Substitutions in a minibinder against [ribosomal protein bS18]-alanine N-acetyltransferase

An arginine on a strand of the target, met by both acidic and hydrophobic binder side chains, distinguished the starting site. The target was [ribosomal protein bS18]-alanine N-acetyltransferase from Pseudomonadota, and the binder had 73 residues and three helices. All structures and binding outcomes were computed, and none was measured.

Target sequence: MSDVDVASAADAMMRPMEKGDIPTVMKIELLAYPQPWEVQVMEKCLQTTHYHCFVLEVAGKIEGYLFMSVVVGEMHILNICISPSIQGKGWGRELLHRTFDLAANQYQANMCFLEVRPSNTSALALYESEGFSEIGMRKNYYPASNGREDALVMAKSIIS

Starting binder sequence: EDAFEAWLRRNRDRWARRFEDILDDGRLSMRERRRRLRRLVAEIGREFFARRGEEYDEDNYAIYLIILIILLL

Folding the sequences together gives this model.
Amino acid sequence: MSDVDVASAADAMMRPMEKGDIPTVMKIELLAYPQPWEVQVMEKCLQTTHYHCFVLEVAGKIEGYLFMSVVVGEMHILNICISPSIQGKGWGRELLHRTFDLAANQYQANMCFLEVRPSNTSALALYESEGFSEIGMRKNYYPASNGREDALVMAKSIIS
Amino acid sequence: EDAFEAWLRRNRDRWARRFEDILDDGRLSMRERRRRLRRLVAEIGREFFARRGEEYDEDNYAIYLIILIILLL
């Protein structure tokens, strides 16, 4: 797995998502996922008190995003994505690290949870390498082209 | 869709206000808020599982809280 170098990371900025960002975020979502969120889901997340939404800008262009909740010091990643145009270059790990920094420094979260498709082996490898461990499974949670797929539920402690 | 999730979605109106009230009550410490959430999750879980002749397993609290966050918020 490659890492983003220091100079490229310095050209990136993570900032709160704004309503005006949603059309761009939705374009990325449609390219990245066979079963994308609907725009109404993203709009609801922006309006929900315990939800926090961010975009990652690389060289002034939105290239990734994060939707999460924080409840009682526990962060749940609802959707996290790097644009296909920059995948395979370590930006997924970079966005995760920025997410952990937000968790610890801004939201005082000490745990992080997510769901992932077992078939998404690259995401699984990334999450395991970043200290996530399986804590459960939800049978037939995700839609799939040939039926349904289980959700692997993973958790990580955030060092405080 | 799993049976607990389908049942909770159908019964959302019974629980959503109480869930939001616990989250939004500024008078609660984090410790108090966490305790009330554990009790609410257990209450919901016990009701679902009792109708099936089963018992709620407290070890699954985190997974059920995630489900509540997704479905009730």

Initially, binder Asp2 and Glu5 formed salt bridges with that arginine, target Arg138. Binder helix 1 reached target His50 and Val71, helix 2 gathered around Val72, and helix 3 lay across strands bearing Tyr51, His76 and Phe113.

Round 1. Changing aspartate 24 to valine and methionine 30 to histidine gave far weaker computed binding. Binder Asp24 had hydrogen-bonded to target His50, and Met30 had rested against target Val72 and Gly73. The variant could not be placed reliably, and neither substitution could be blamed alone.

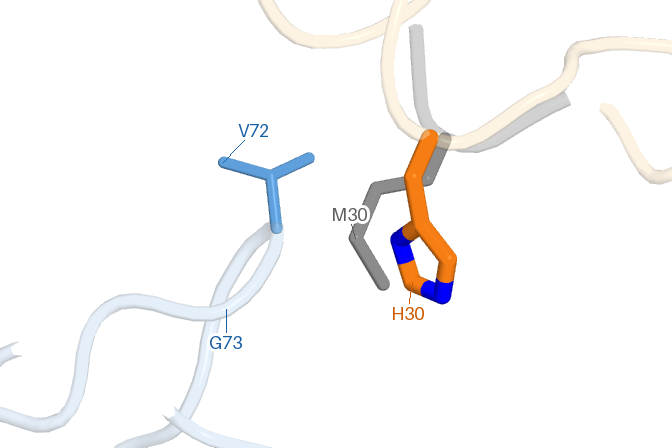
Methionine 30 to histidine, with the old side chain gray, the new one orange, and target Val72 and Gly73 blue. Each close-up shows one of several predicted models, with close polar atoms joined by dashes; some don't hold up in repeat predictions, and the text doesn't count them.

Round 2. The predicted effect of leucine 37 to phenylalanine with isoleucine 63 to leucine was reduced binding. Leu37 had contacted target Val72, and Ile63 target Arg138 and Val153. Both positions stayed hydrophobic, so shape may have mattered, but there was no dependable model of the new contacts.

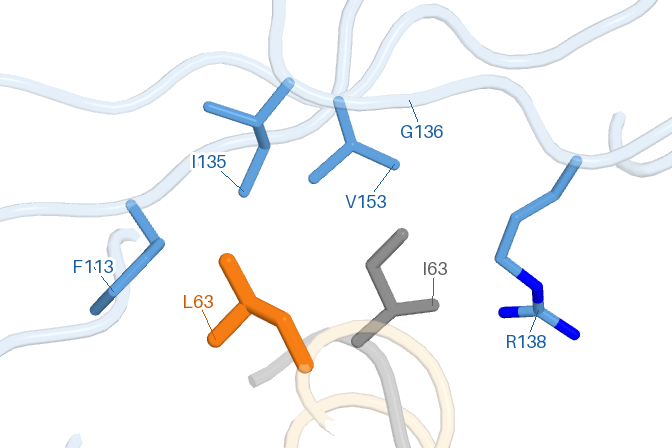
Isoleucine 63 to leucine, overlaid on the earlier pose, with target Ile135, Arg138 and Val153.

Round 3. Computationally, the binder carrying glutamate 1 to alanine bound comparably to the starting design, which was retained. Glu1 had only grazed target Asn140 and Arg148, and alanine similarly brushed Met137 and Arg138, suggesting that this terminal side chain contributed little.

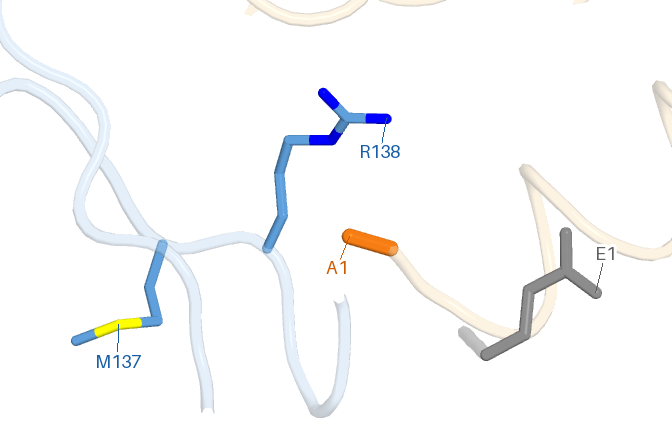
Glutamate 1 to alanine, with the old binder overlaid on the new pose, near target Met137 and Arg138.

Round 4. Isoleucine 63 to tyrosine was evaluated, and this binder was predicted to bind more weakly. Tyrosine kept contact with target Val153, reached Ile135 and Gly136, and hydrogen-bonded to the Met137 backbone, but left Arg138. Binder Ala62 and Ile66 also lost their packing against target Phe113 and His76, respectively. The larger ring may have unsettled helix 3.

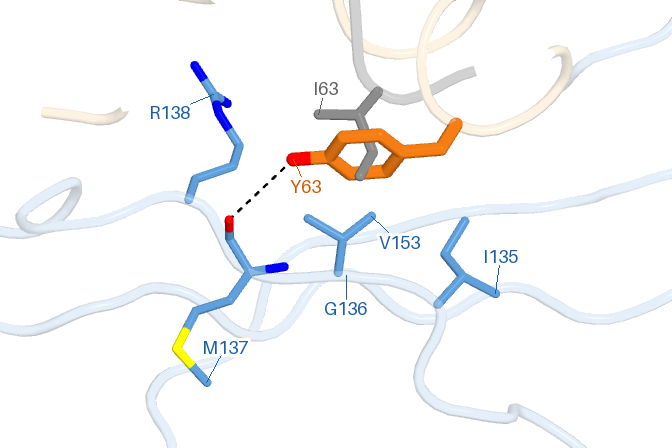
Isoleucine 63 to tyrosine beside target Ile135, Gly136, Met137, Arg138 and Val153.

Round 5. Under alanine 62 to lysine and isoleucine 67 to serine, the modelled interface became stronger, and both were carried forward. Lys62 kept contact with target Phe113 and added a salt bridge to Glu74. Ser67 replaced packing against target Arg138 with a hydrogen bond. The backbones of binder Glu1 and Ile63 gained hydrogen bonds to the target Tyr141 backbone and Arg138, respectively. Both helix 3 substitutions plausibly suited their charged neighbours, but their contributions were not separated.

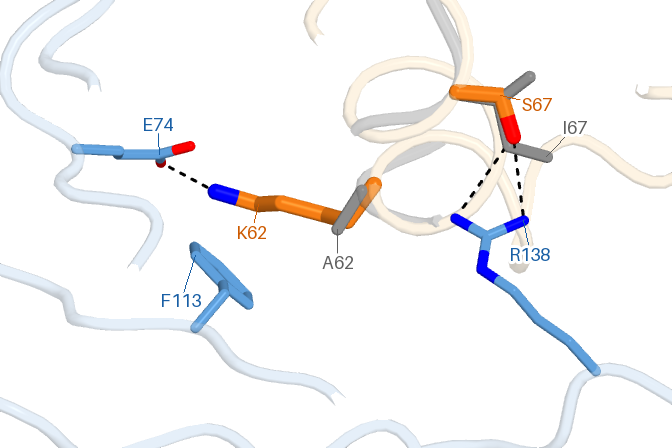
Alanine 62 to lysine and isoleucine 67 to serine, with target Glu74, Phe113 and Arg138.

Round 6. With arginine 33 to isoleucine, the binder was expected to bind much less tightly than the best design so far. Both side chains lay against target Val72 from helix 2, so the contacts did not explain the loss.

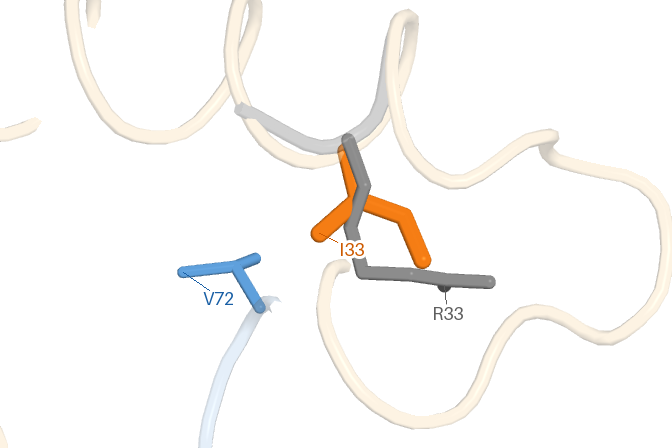
Arginine 33 to isoleucine beside target Val72.

Round 7. Changing isoleucine 66 to methionine gave tighter computed binding, and the substitution was kept. Isoleucine had contacted target His76 and Phe113, whereas methionine met His76, Leu114 and Glu115. Its longer, flexible side chain may have fitted the strands better, although the binder Ile63 backbone lost its hydrogen bond to target Arg138.

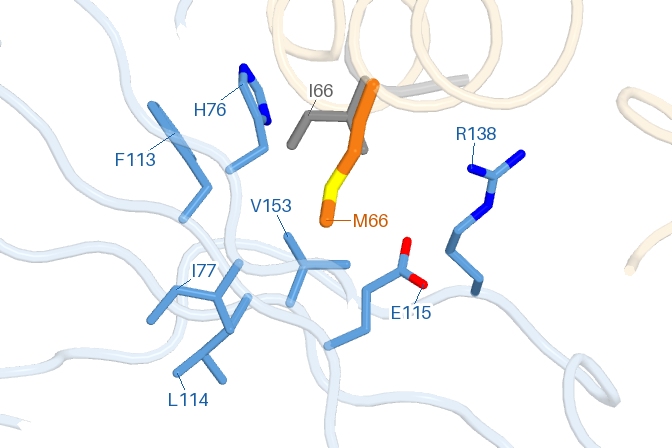
Isoleucine 66 to methionine among target His76, Phe113, Leu114 and Glu115.

Round 8. The predicted effect of arginine 33 to phenylalanine with isoleucine 69 to asparagine was a large reduction in binding. Arg33 had contacted target Val72, while Ile69 had covered target Val71 and His76 and hydrogen-bonded through its backbone to Tyr51. No reliable pose emerged. Losing the arginine, placing an amide in a packed position, or both could have been responsible.

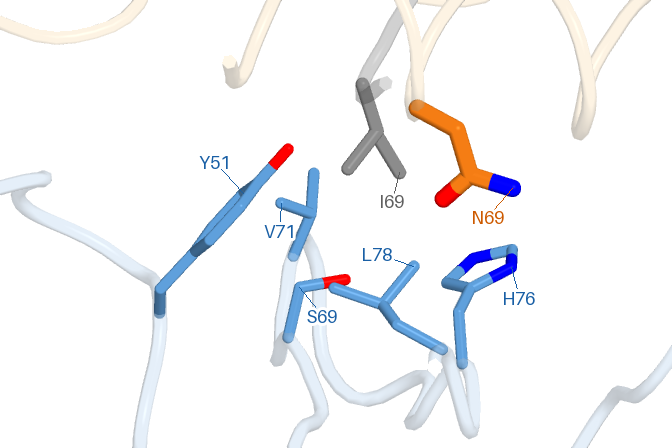
Isoleucine 69 to asparagine, overlaid on the earlier pose, with target Tyr51, Val71 and His76.

Round 9. Computationally, the binder carrying leucine 23 to isoleucine bound about as well as the best design so far, which remained unchanged. Either isomer lay against target His50 and Val71 from helix 1, so similar hydrophobic bulk apparently sufficed. Binder Arg33 lost its packing against target Val72 without evident cost.

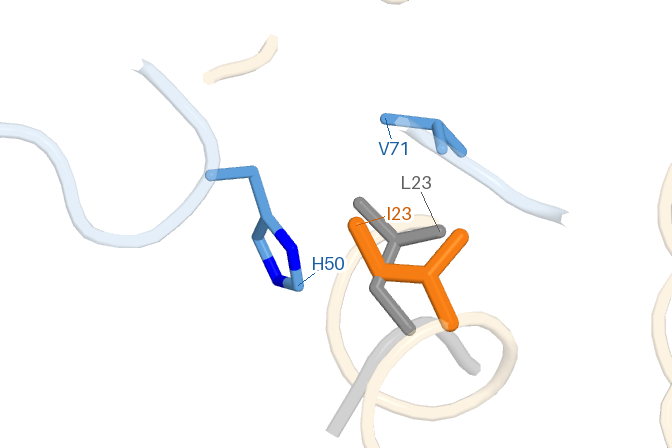
Leucine 23 to isoleucine beside target His50 and Val71.

Round 10. Aspartate 2 to glutamate and tyrosine 64 to phenylalanine were evaluated together, and predicted binding was far weaker. Asp2 had formed a salt bridge with target Arg138 and leaned on Tyr141, while binder Tyr64 had only skimmed Arg138. Neither replacement held a steady contact, and binder Glu1 and Glu5 lost hydrogen bonds to target Tyr141. A displaced amino terminus was a plausible cause, though neither substitution was isolated.

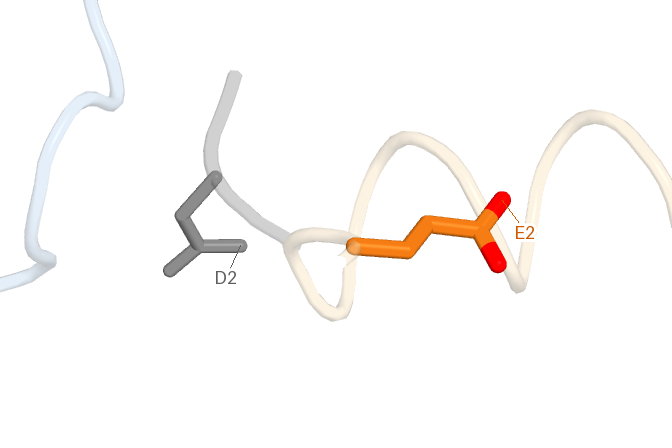
Aspartate 2 to glutamate, with the old binder overlaid on the new pose and no target residue close enough to draw.

Round 11. Under isoleucine 70 to lysine, the modelled interface became far stronger, and this became the best design so far. Isoleucine, on helix 3, had scarcely reached target Tyr51, Leu78 and Tyr141. Lysine formed a salt bridge with target Glu115 and a hydrogen bond with Tyr141. Binder Leu72 gained contact with target Tyr51, and Leu73 exchanged target His50 for Val41. These gains apparently outweighed the like charges brought together, binder Lys70 near target Arg138 and binder Glu5 near target Glu115.

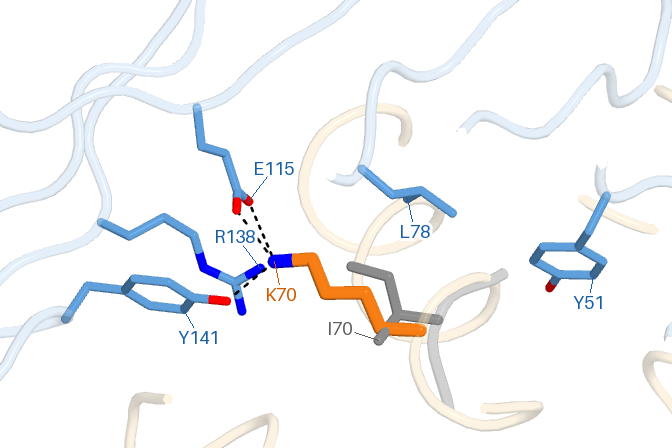
Isoleucine 70 to lysine with target Tyr51, Leu78, Glu115, Arg138 and Tyr141.

Round 12. With phenylalanine 4 to lysine and leucine 73 to phenylalanine, the binder was expected to bind much less tightly. Phe4 had made only marginal contact with target Arg138, whereas the terminal Leu73 had nestled among target Val41, Lys44, Cys45 and Tyr51. Without a trustworthy pose, the cause remained unresolved.

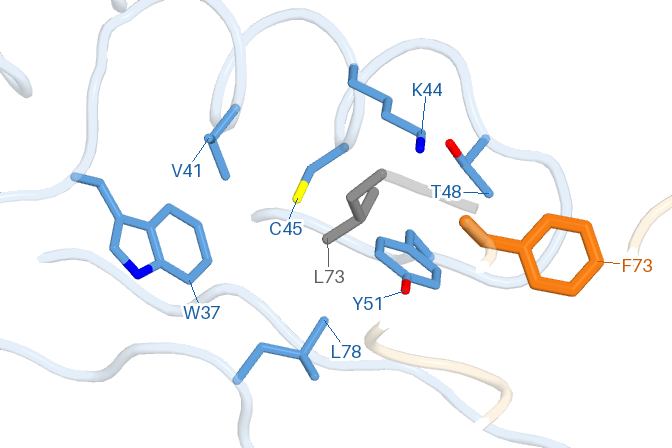
Leucine 73 to phenylalanine among target Val41, Lys44, Cys45 and Tyr51.

Round 13. Changing aspartate 2 to alanine and aspartate 24 to glutamate gave far weaker computed binding. Ala2 lost the salt bridge to target Arg138, and Glu24, despite keeping its charge, lost the hydrogen bond to target His50. The binder Glu1 backbone also lost its bonds to target Tyr141 and Arg148. Either aspartate, or both, may have been important.

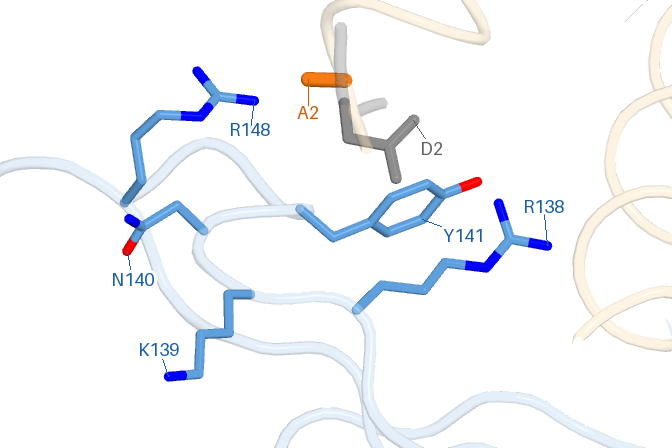
Aspartate 2 to alanine near target Arg138, Asn140, Tyr141 and Arg148.

Round 14. The predicted effect of glutamate 5 to aspartate with serine 67 to isoleucine was a large reduction in binding. The shorter Asp5 kept the salt bridge to target Arg138 but lost its packing and its hydrogen bond to Tyr141. Ile67 rested against target Arg138 where serine had hydrogen-bonded. Binder Glu1 and Asp2 also lost contacts with target Tyr141, suggesting a loosened polar network to which either substitution could have contributed.

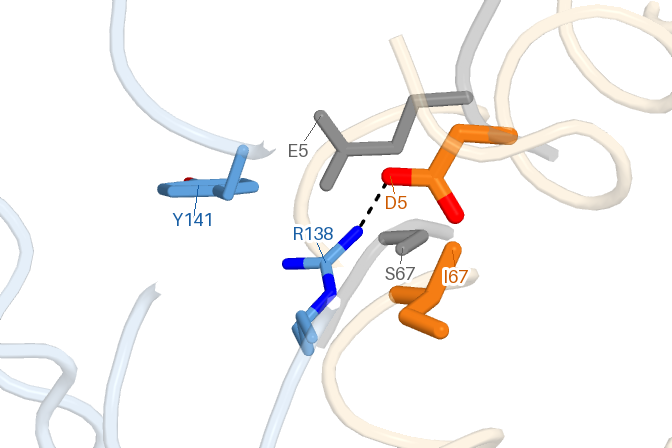
Glutamate 5 to aspartate and serine 67 to isoleucine, with target Arg138 and Tyr141.

Round 15. Computationally, the binder carrying leucine 73 to tyrosine bound less well than the best design so far. Tyrosine kept the contacts with target Val41, Lys44, Cys45 and Tyr51, but binder Ile69 no longer packed against Tyr51. The ring may have crowded the end of helix 3.

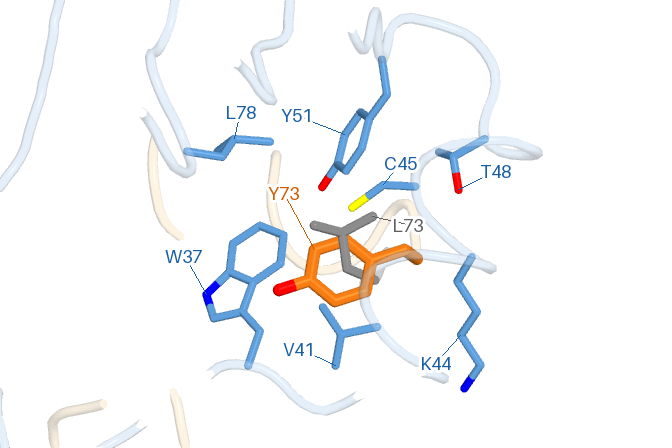
Leucine 73 to tyrosine among target Val41, Lys44, Cys45 and Tyr51.

Round 16. Leucine 23 to alanine was evaluated, and this binder was predicted to bind more weakly. Alanine hardly reached target His50 and Val71, which leucine had covered, and new packing of binder Phe19 against Val71 did not compensate. Since isoleucine had been tolerated, the position appeared to need hydrophobic bulk.

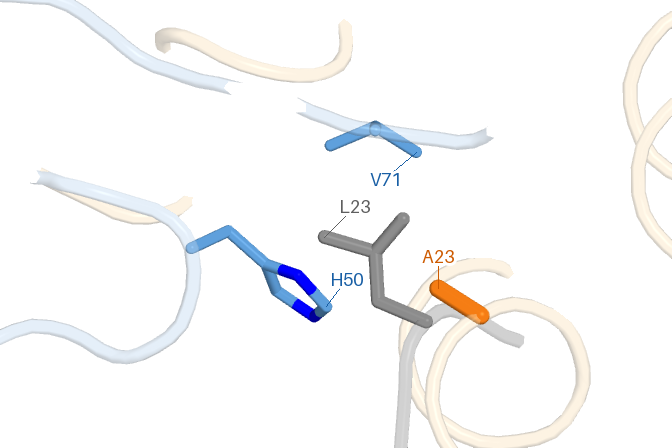
Leucine 23 to alanine beside target His50 and Val71.

Round 17. Under arginine 34 to leucine, the modelled interface became weaker. From helix 2, arginine had lain against target Val72 and hydrogen-bonded to its backbone. Leucine made only glancing contact and had no side-chain donor, which probably accounted for the loss.

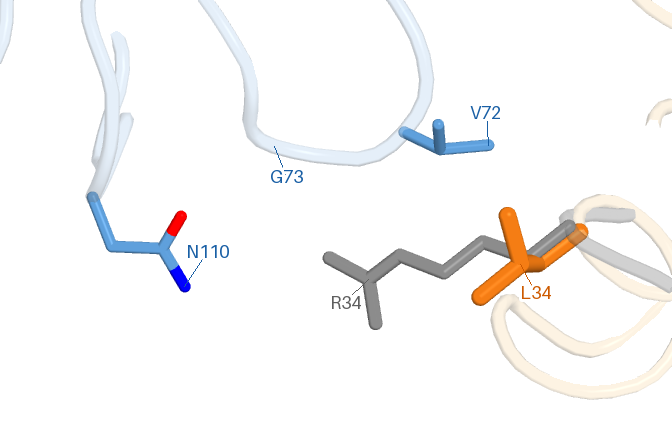
Arginine 34 to leucine near target Val72, Gly73 and Asn110.

The best design overall came from round 11 and was predicted to bind far more tightly than the start. It carried alanine 62 to lysine, isoleucine 66 to methionine, isoleucine 67 to serine and isoleucine 70 to lysine, all on helix 3, and its interface was modelled with confidence.

Final binder sequence: EDAFEAWLRRNRDRWARRFEDILDDGRLSMRERRRRLRRLVAEIGREFFARRGEEYDEDNYKIYLMSLIKLLL

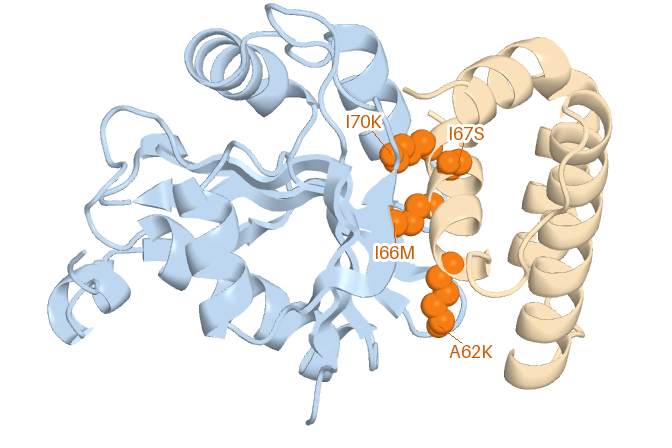
The final complex, with the target pale blue, the binder pale orange and the side chains differing from the start as orange spheres.

The predictions favored a helix 3 that combined packing with partners for the target's charges. The clearest gains were lysine at binder position 70, facing target Glu115, and flexible methionine at 66, over target His76 and Leu114. Lysine at 62 and serine at 67, facing target Glu74 and Arg138, were supported as a pair. Elsewhere in the binder, the predictions favored leucine or isoleucine at 23, isoleucine at 63, leucine at 73, and arginines at 33 and 34 beside target Val72. They also favored retaining binder Asp2, Glu5, Asp24 and Ile69, although that evidence came only from paired substitutions, some as mild as a change in an acid's length. The single substitutions they argued against were tyrosine at 63 or 73, alanine at 23, and an aliphatic residue in place of Arg33 or Arg34.